The target is the bacterial co-chaperonin GroES.

Target sequence: MSLSIKPLADRVIVAPAAAEEKTKSGIIIPDTAKEKPQRGEVVAVGEGKVADNGTTIKPQVKAGDQVLYGKYAGTEITVDGQDYLIMKESDIFAVL

Starting antibody Fv, with each chain numbered sequentially: VH: QVQLQESGPGLVKPSQTLSLTCSFSGFSLSTTTIGVGWIRQPSGKGLEWLAYINHKDYKDYNPSLKSRLTISKDTSKNQVSLKITSVTAADTAVYFCARFQPLRIAYWGQGTLVTVSS VL: DIQMTQSTSSLSASVGDRVTITCRASQRIGVYLAWYQQKPGKAVKLLIYYADNLQSGVPSRFSGSGSGTDYTLTISSLQQEDFATYFCQQSDSSPLTFGQGTKLEIK

In silico complex, binder last:
Amino acid sequence: MSLSIKPLADRVIVAPAAAEEKTKSGIIIPDTAKEKPQRGEVVAVGEGKVADNGTTIKPQVKAGDQVLYGKYAGTEITVDGQDYLIMKESDIFAVL
Amino acid sequence: QVQLQESGPGLVKPSQTLSLTCSFSGFSLSTTTIGVGWIRQPSGKGLEWLAYINHKDYKDYNPSLKSRLTISKDTSKNQVSLKITSVTAADTAVYFCARFQPLRIAYWGQGTLVTVSS
Amino acid sequence: DIQMTQSTSSLSASVGDRVTITCRASQRIGVYLAWYQQKPGKAVKLLIYYADNLQSGVPSRFSGSGSGTDYTLTISSLQQEDFATYFCQQSDSSPLTFGQGTKLEIK
Repeated sequence: MSLSIKPLADRVIVAPAAAEEKTKSGIIIPDTAKEKPQRGEVVAVGEGKVADNGTTIKPQVKAGDQVLYGKYAGTEITVDGQDYLIMKESDIFAVL
Repeated sequence: QVQLQESGPGLVKPSQTLSLTCSFSGFSLSTTTIGVGWIRQPSGKGLEWLAYINHKDYKDYNPSLKSRLTISKDTSKNQVSLKITSVTAADTAVYFCARFQPLRIAYWGQGTLVTVSS
Repeated sequence: DIQMTQSTSSLSASVGDRVTITCRASQRIGVYLAWYQQKPGKAVKLLIYYADNLQSGVPSRFSGSGSGTDYTLTISSLQQEDFATYFCQQSDSSPLTFGQGTKLEIK
């Protein structure tokens, strides 16, 4: 499969994990948590956000990283028949 | 564990339709971000991608061959099939099925040789 | 279509050597490059994806580098089992295309 969309700035494209993989996270979530985190794989990262001093701050994630993110983070997109999420790096809680 | 196995006729006469079946285990096409597809390799030559199909029945074909290719799936049998119409000697190759993930082809079958000859 | 070129069709080296295999894309493909190993009678094996990510189960002597149009696969200390043909493949754009292959022969 190919990816014809390139994320801009601090945007990241994530492939959501299969349902079975989501239940294998091993991360303990407090019972009081409002939303359960989701697992996915980073498939594309933007070139980074331009800071006030003109330098480029690249995302801390890279293609191939397994990540946790918020259940309703990002926007669904479909590329070449595959469903992805496009989100800001700040929507990603952790690299696994 | 993920396994894929190709099944084909071995020998096909020119102008006929070549039919291939990929039987796989260890995953299903109901899983998001996964597809199954076909790659071929003529003897002593490079690899050529042919087609893939995903869980939503989205299909993509190599444009150079699209008019002769049909890919289909049977999700209940864990099978994907490829048909190539109007074959010639140029279609003689080892045919691989493989599991396609985003931007990589991680699991391949061992391949099946198909010879097109009168 | 994006043409993938491996300018060296065969390469000879000895066990223990550091080996570099190169691949060039006809246009920029970013990190969307994979490397595969093919041995006679065996299933093709994914080595590297996203240009430099090592596939699970692949020995750490394999590494990839490059971005844009020029990519390399490096084997840091060649082993006897590394005798094979190596292909690059781009997934930036459909159709997916492969390099012609580089056959690695052990002296």

All structures and shifts in binding described here are computed predictions, and none has been checked by experiment.

The first variant makes the change heavy K56→A in CDR-H2, where the lysine forms a salt bridge with target D83. After this change, the binder is predicted to hold the target far more loosely than the starting design does. The model cannot place the variant on the target with confidence. Alanine has neither the charge nor the reach to pair with an aspartate, which suggests that the bridge matters a great deal. The starting design remains the incumbent, the best design so far and the basis for the next variant.

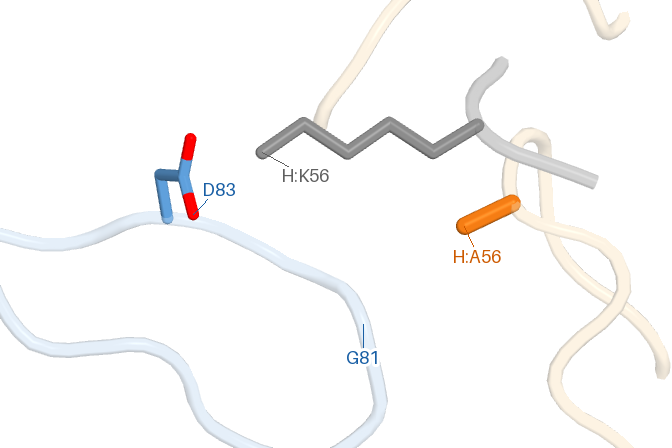
Heavy K56→A beside target G81 and D83, with the old side chain in gray, the new one in orange and target residues in blue. Throughout, dashed lines are the polar contacts of just the one model drawn; the text goes by what most predictions agree on, which may be fewer bonds.

Light S93→Q lengthens a CDR-L3 side chain that only grazes target S2. Swap in glutamine and the binder is expected to bind much like the incumbent. The new residue still just brushes S2, so its extra length seems to find no partner. Elsewhere, light N53 loses its hydrogen bond to the backbone of target A63. The change is not kept.

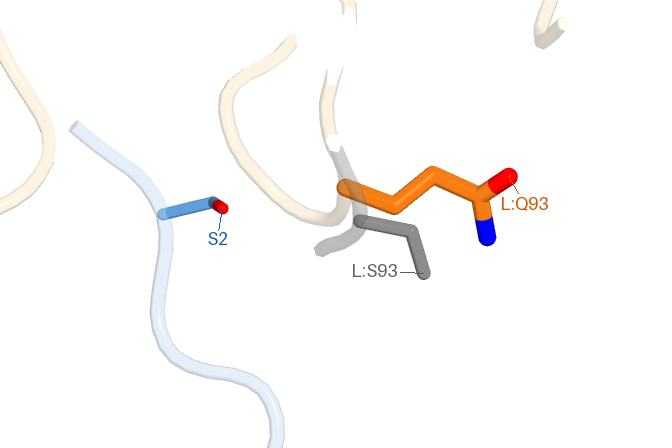
Light S93→Q beside target S2.

Heavy T31→G removes a CDR-H1 side chain in faint contact with target A18. This is likely a wash. Glycine makes no lasting contact, and a backbone hydrogen bond between heavy L103 and target M1 also disappears. Neither contact appears to contribute much here, and the incumbent stands.

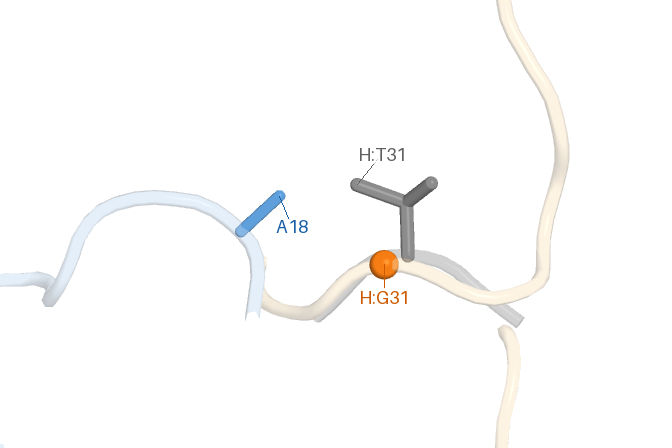
Heavy T31→G beside target A18.

Heavy K56→N puts a neutral amide in place of the lysine that pairs with target D83. For this variant, the predicted strength of binding shrinks, though less drastically than with alanine. No reliable pose emerges. Asparagine's polarity may soften the loss, but both replacements are shorter and uncharged, which points to a need for a positive charge within reach of D83. Lysine stays.

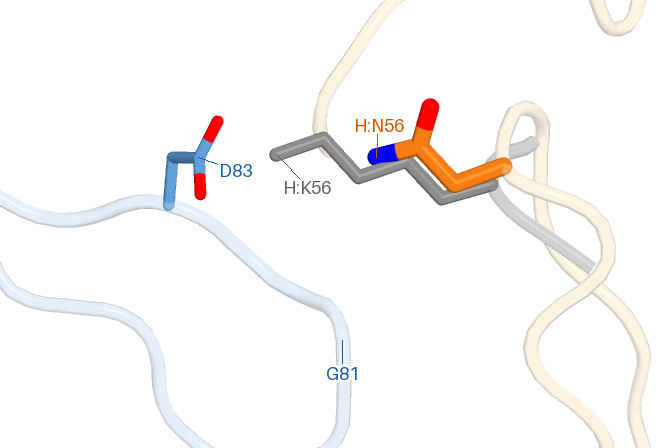
Heavy K56→N beside target G81 and D83.

Heavy Y52→F takes the hydroxyl off a CDR-H2 ring that rests against target M1. The binding outlook is likely neutral. Phenylalanine lies against the same methionine, so the ring probably supplies this contact without help from the hydroxyl. The bond from light N53 to target A63 again drops out at no evident cost. The incumbent keeps its tyrosine.

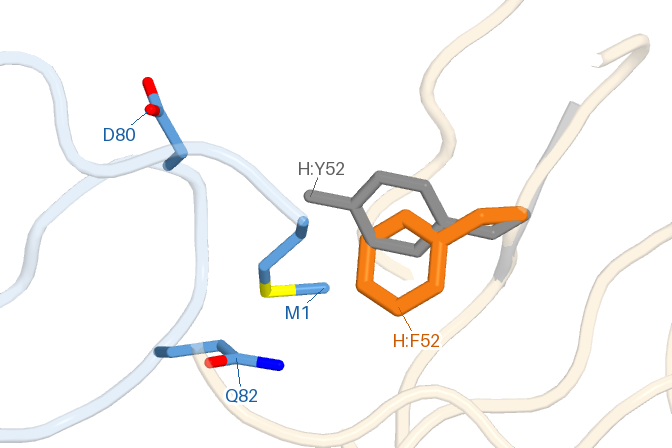
Heavy Y52→F with target M1, D80 and Q82.

Light N53→D alters a CDR-L2 residue that hydrogen-bonds to the backbone of target A63. When binding is computed for this variant, the result is a loss relative to the incumbent, and the change is dropped. The pose is too uncertain to read contacts from. Aspartate cannot donate a hydrogen bond as asparagine can, but earlier variants lose this bond harmlessly, so the added negative charge is the likelier cause.

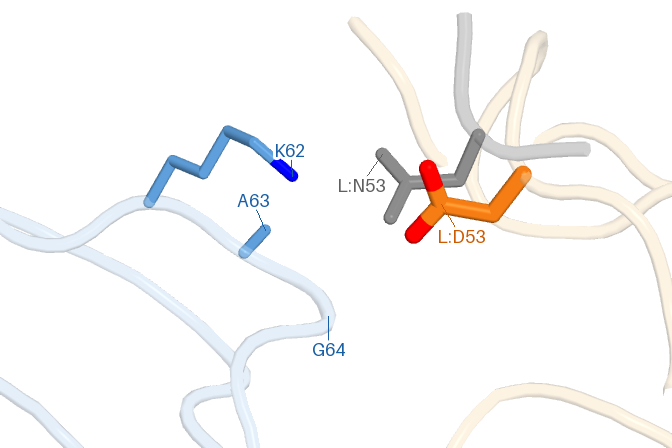
Light N53→D with target K62, A63 and G64.

Light Y32→L replaces a CDR-L1 ring that skims target K6, V43 and A44. After the change, the modelled binder holds on about as tightly as the incumbent. Leucine settles against target L3, light Y50 meets target V43, and light S91 and S94 gain backbone hydrogen bonds to target L3 and S2, respectively. Meanwhile, heavy T33 and L103 lose theirs to target Q82 and M1. Gains on one chain plausibly offset losses on the other, and the change is set aside.

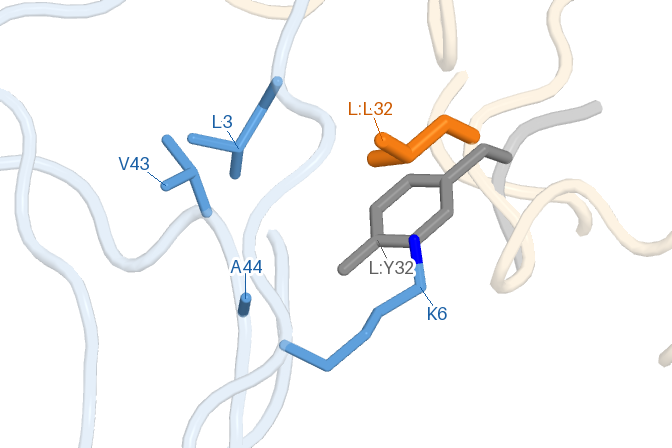
Light Y32→L with target L3, K6, V43 and A44.

Heavy N54→E changes a CDR-H2 asparagine that hydrogen-bonds to the backbone of target G81. Swap in glutamate and the design ends up, by prediction, a far weaker binder. The model settles on no trustworthy arrangement of the complex. Glutamate is longer, has no side-chain hydrogen bond donor and would bring negative charge near target D80 and D83. Any of these could contribute. Asparagine is retained.

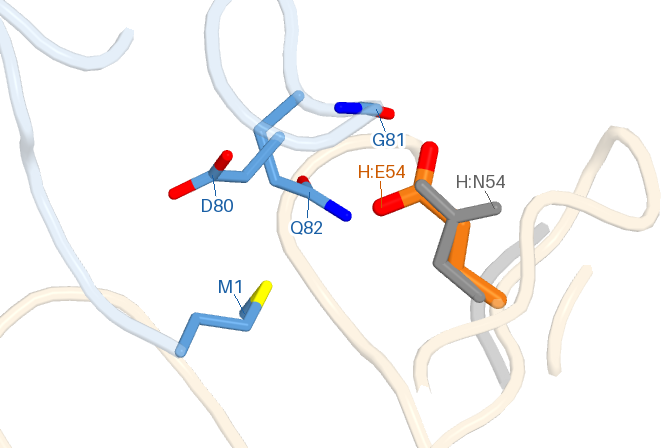
Heavy N54→E, overlaid on the incumbent's pose, with target M1, D80, G81 and Q82.

Light D92→L puts a hydrophobic residue in CDR-L3 where aspartate forms a salt bridge with target K6. This is likely an improvement, and the variant becomes the incumbent. The bridge is gone, but the leucine's backbone hydrogen-bonds with that of target L3. Light Y32 also gains a bond to the backbone of target V43, and light Y50 leans against target E41 and V43. An exposed salt bridge can be worth little because water already satisfies both charges, and giving this one up may let the light chain sit more snugly.

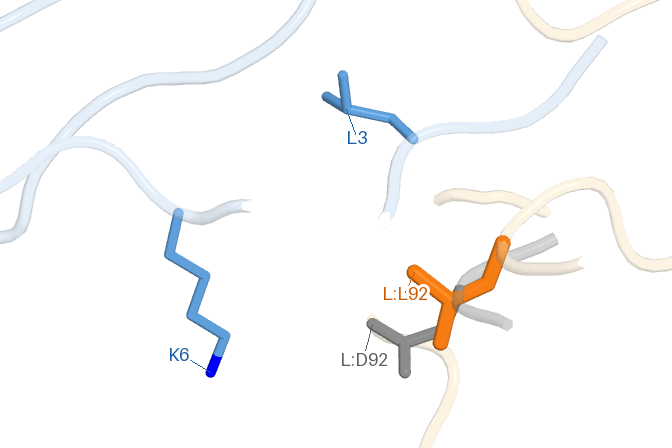
Light D92→L with target L3 and K6.

Heavy T32→S trims a methyl group from a CDR-H1 residue on the fringe of target Q82 and D83. For this variant, the computed strength of binding persists. Serine has no consistent contact with the target, but threonine apparently offers little to lose. The change is not carried forward.

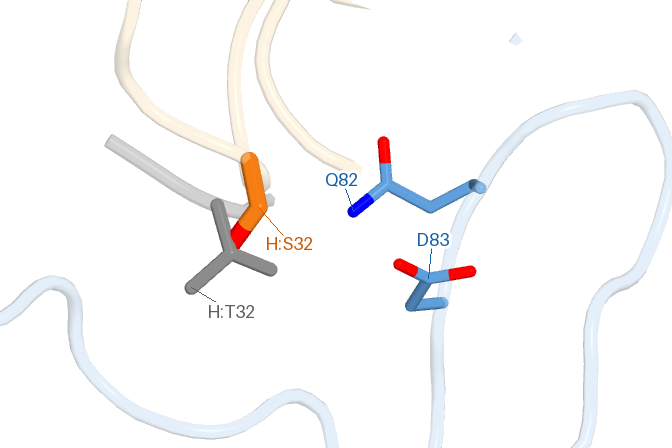
Heavy T32→S beside target Q82 and D83.

Light N53→T replaces an asparagine that, in the present incumbent, only lightly touches target K62, A63 and G64. The outlook for binding is likely negative. Threonine brushes K62 and A63, while light Y50 loses its contact with target V43 and heavy P102 gains one with target M1. The branched side chain may disturb the nearby tyrosine. Since neutral threonine falls short as aspartate does, charge alone cannot explain the preference for asparagine, which stays.

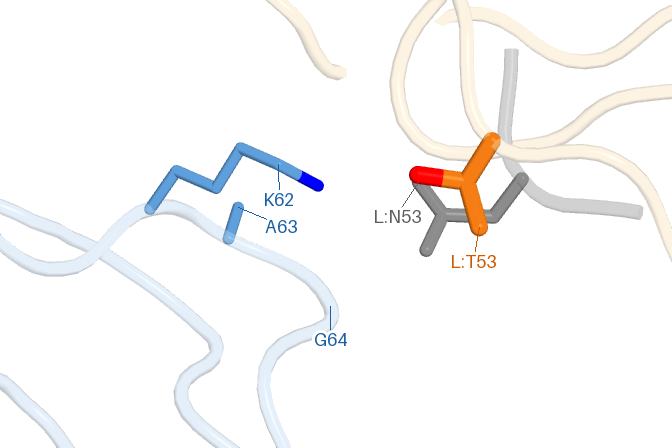
Light N53→T with target K62, A63 and G64.

Heavy L103→F enlarges a CDR-H3 side chain nestled against target S2 and L3. Here the predicted result is a gain in binding over the incumbent. Phenylalanine keeps both contacts and also reaches target V43. The larger ring probably covers more hydrophobic surface by spanning the target's N-terminal segment and the strand carrying V43. This variant takes over as the incumbent.

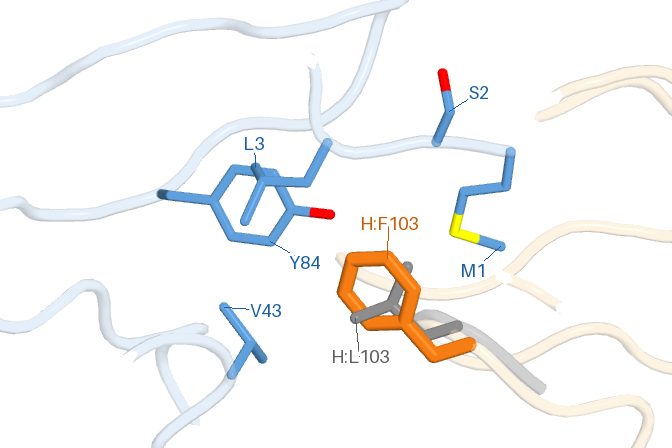
Heavy L103→F with target M1, S2, L3, V43 and Y84.

Light L92→D restores the starting aspartate, replacing a leucine that now has only glancing contact with target M1, S2 and L3. After this change, the binder is expected to hold the target more loosely than the incumbent does. Aspartate grazes S2 and L3 without recovering the bridge to target K6. Heavy P102 gains a contact with target M1, and heavy F103 a backbone hydrogen bond to it, so the contacts do not readily explain the loss. An unpaired charge near the interface is one possible cost. Leucine stays.

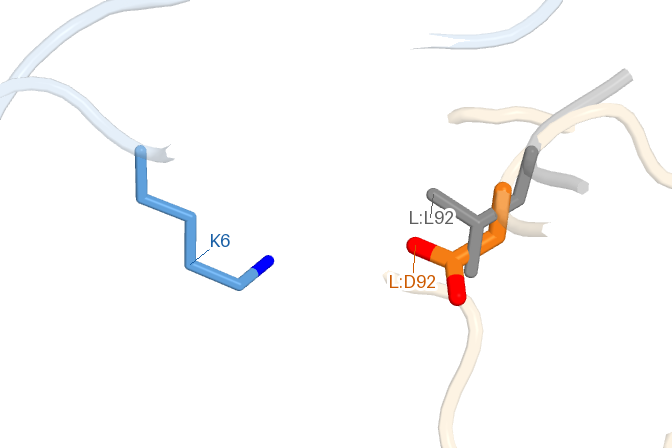
Light L92→D with target K6.

Heavy P102→L changes a CDR-H3 proline that sits at the edge of contact with target M1, A15, E41 and V43. Swap in leucine and the design ends up a stronger binder in the model, becoming the new incumbent. Leucine fits against target A15, E41 and Q82, and light N53 gains a hydrogen bond to target K62. The longer side chain seems to fill space that proline leaves open, since even glutamate and glutamine offer nonpolar carbons to rest against. Freeing the backbone from proline's ring may also help.

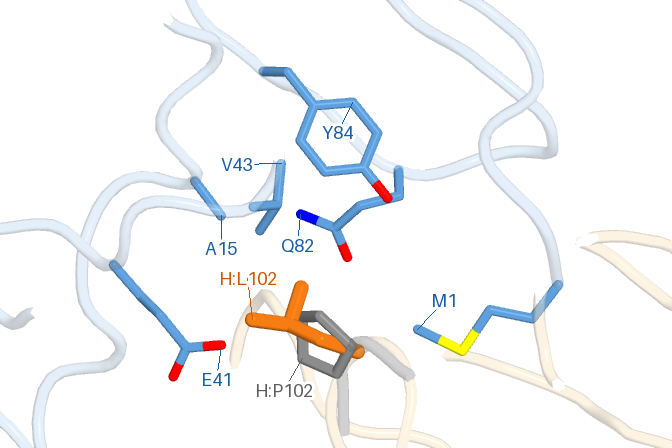
Heavy P102→L with target M1, A15, E41, V43, Q82 and Y84.

Light L92→D is now made in this new incumbent, where the leucine just skirts target S2 and L3. It is likely a wash. Aspartate makes the same slight contacts, which leaves the difference from the previous attempt unexplained. Perhaps the better fit at heavy L102 makes this peripheral position matter less, since the effect of a change can depend on the rest of the binder. The incumbent keeps light L92.

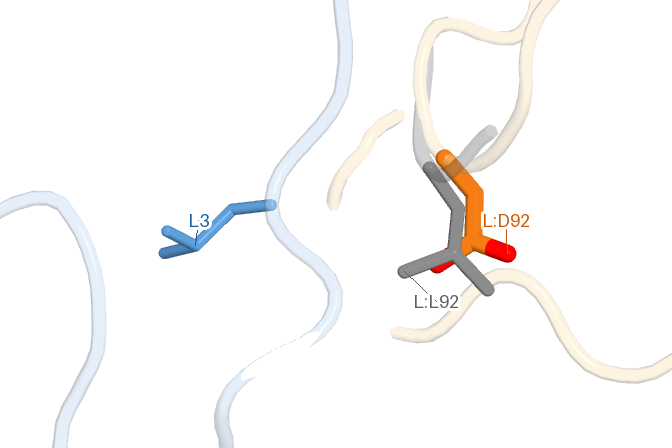
Light L92→D beside target L3.

Heavy T32→S is also revisited, with the threonine now resting against target A18. For this variant, predicted binding strength holds about level. Residue 32 now makes a backbone hydrogen bond to target Q82, while its neighbor heavy T33 loses one to the same residue. This looks like one bond traded for another, and the change is not adopted.

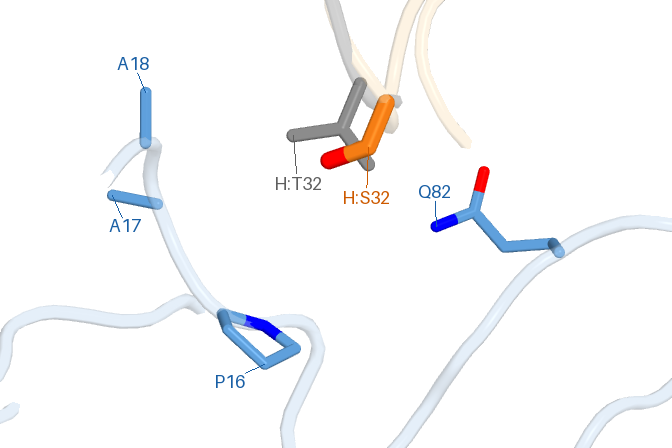
Heavy T32→S with target P16, A17, A18 and Q82.

Heavy R104→Y replaces the CDR-H3 arginine that forms a salt bridge with target E41. The binding outlook is likely negative. Tyrosine still hydrogen-bonds to E41, and heavy L102 gains contact with target Y84, but heavy T33 loses its backbone bond to target Q82. A neutral hydroxyl is probably a poorer partner for this glutamate than a positive charge. Arginine is kept.

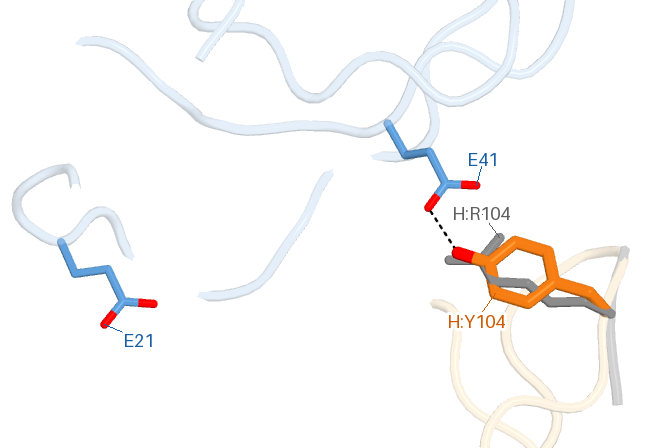
Heavy R104→Y with target E21 and E41.

The best design overall carries light D92→L, heavy L103→F and heavy P102→L. It is predicted to bind far better than the starting design, with moderate confidence in the modelled interface.

Its sequence is: VH: QVQLQESGPGLVKPSQTLSLTCSFSGFSLSTTTIGVGWIRQPSGKGLEWLAYINHKDYKDYNPSLKSRLTISKDTSKNQVSLKITSVTAADTAVYFCARFQLFRIAYWGQGTLVTVSS VL: DIQMTQSTSSLSASVGDRVTITCRASQRIGVYLAWYQQKPGKAVKLLIYYADNLQSGVPSRFSGSGSGTDYTLTISSLQQEDFATYFCQQSLSSPLTFGQGTKLEIK

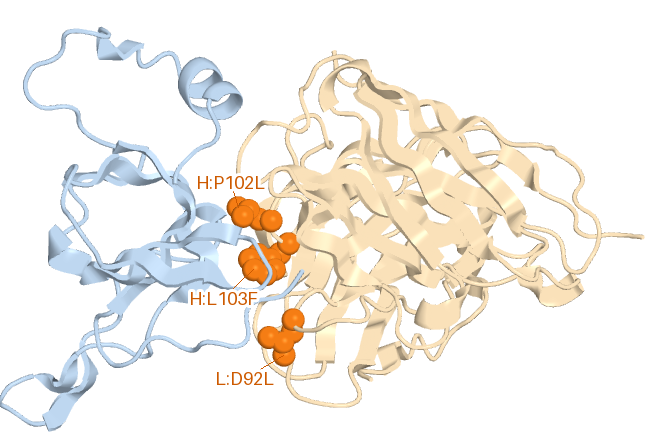
The whole final complex, with the target in pale blue, the binder in pale orange and the side chains that differ from the start as orange spheres.

Against GroES, the predictions favor a heavy chain that meets the target's acidic residues with long, positive side chains: K56 for target D83 and R104 for target E41. They also favor substantial hydrophobic residues in CDR-H3, with leucine at heavy 102 against target A15, E41 and Q82, and phenylalanine at heavy 103 across target S2, L3 and V43. Asparagine is preferred over the alternatives tried at heavy 54, beside the backbone of target G81, and at light 53, beside target K62 and A63.

Other positions look more permissive. Either tyrosine or phenylalanine serves at heavy 52 against target M1, and heavy 31, heavy 32, light 32 and light 93 each tolerate the replacement tried. At light 92, leucine is predicted to match or beat aspartate, so the salt bridge to target K6 appears dispensable. The predictions argue against removing the positive charge at heavy 56 or 104, introducing an acid at heavy 54 or light 53, and placing threonine at light 53.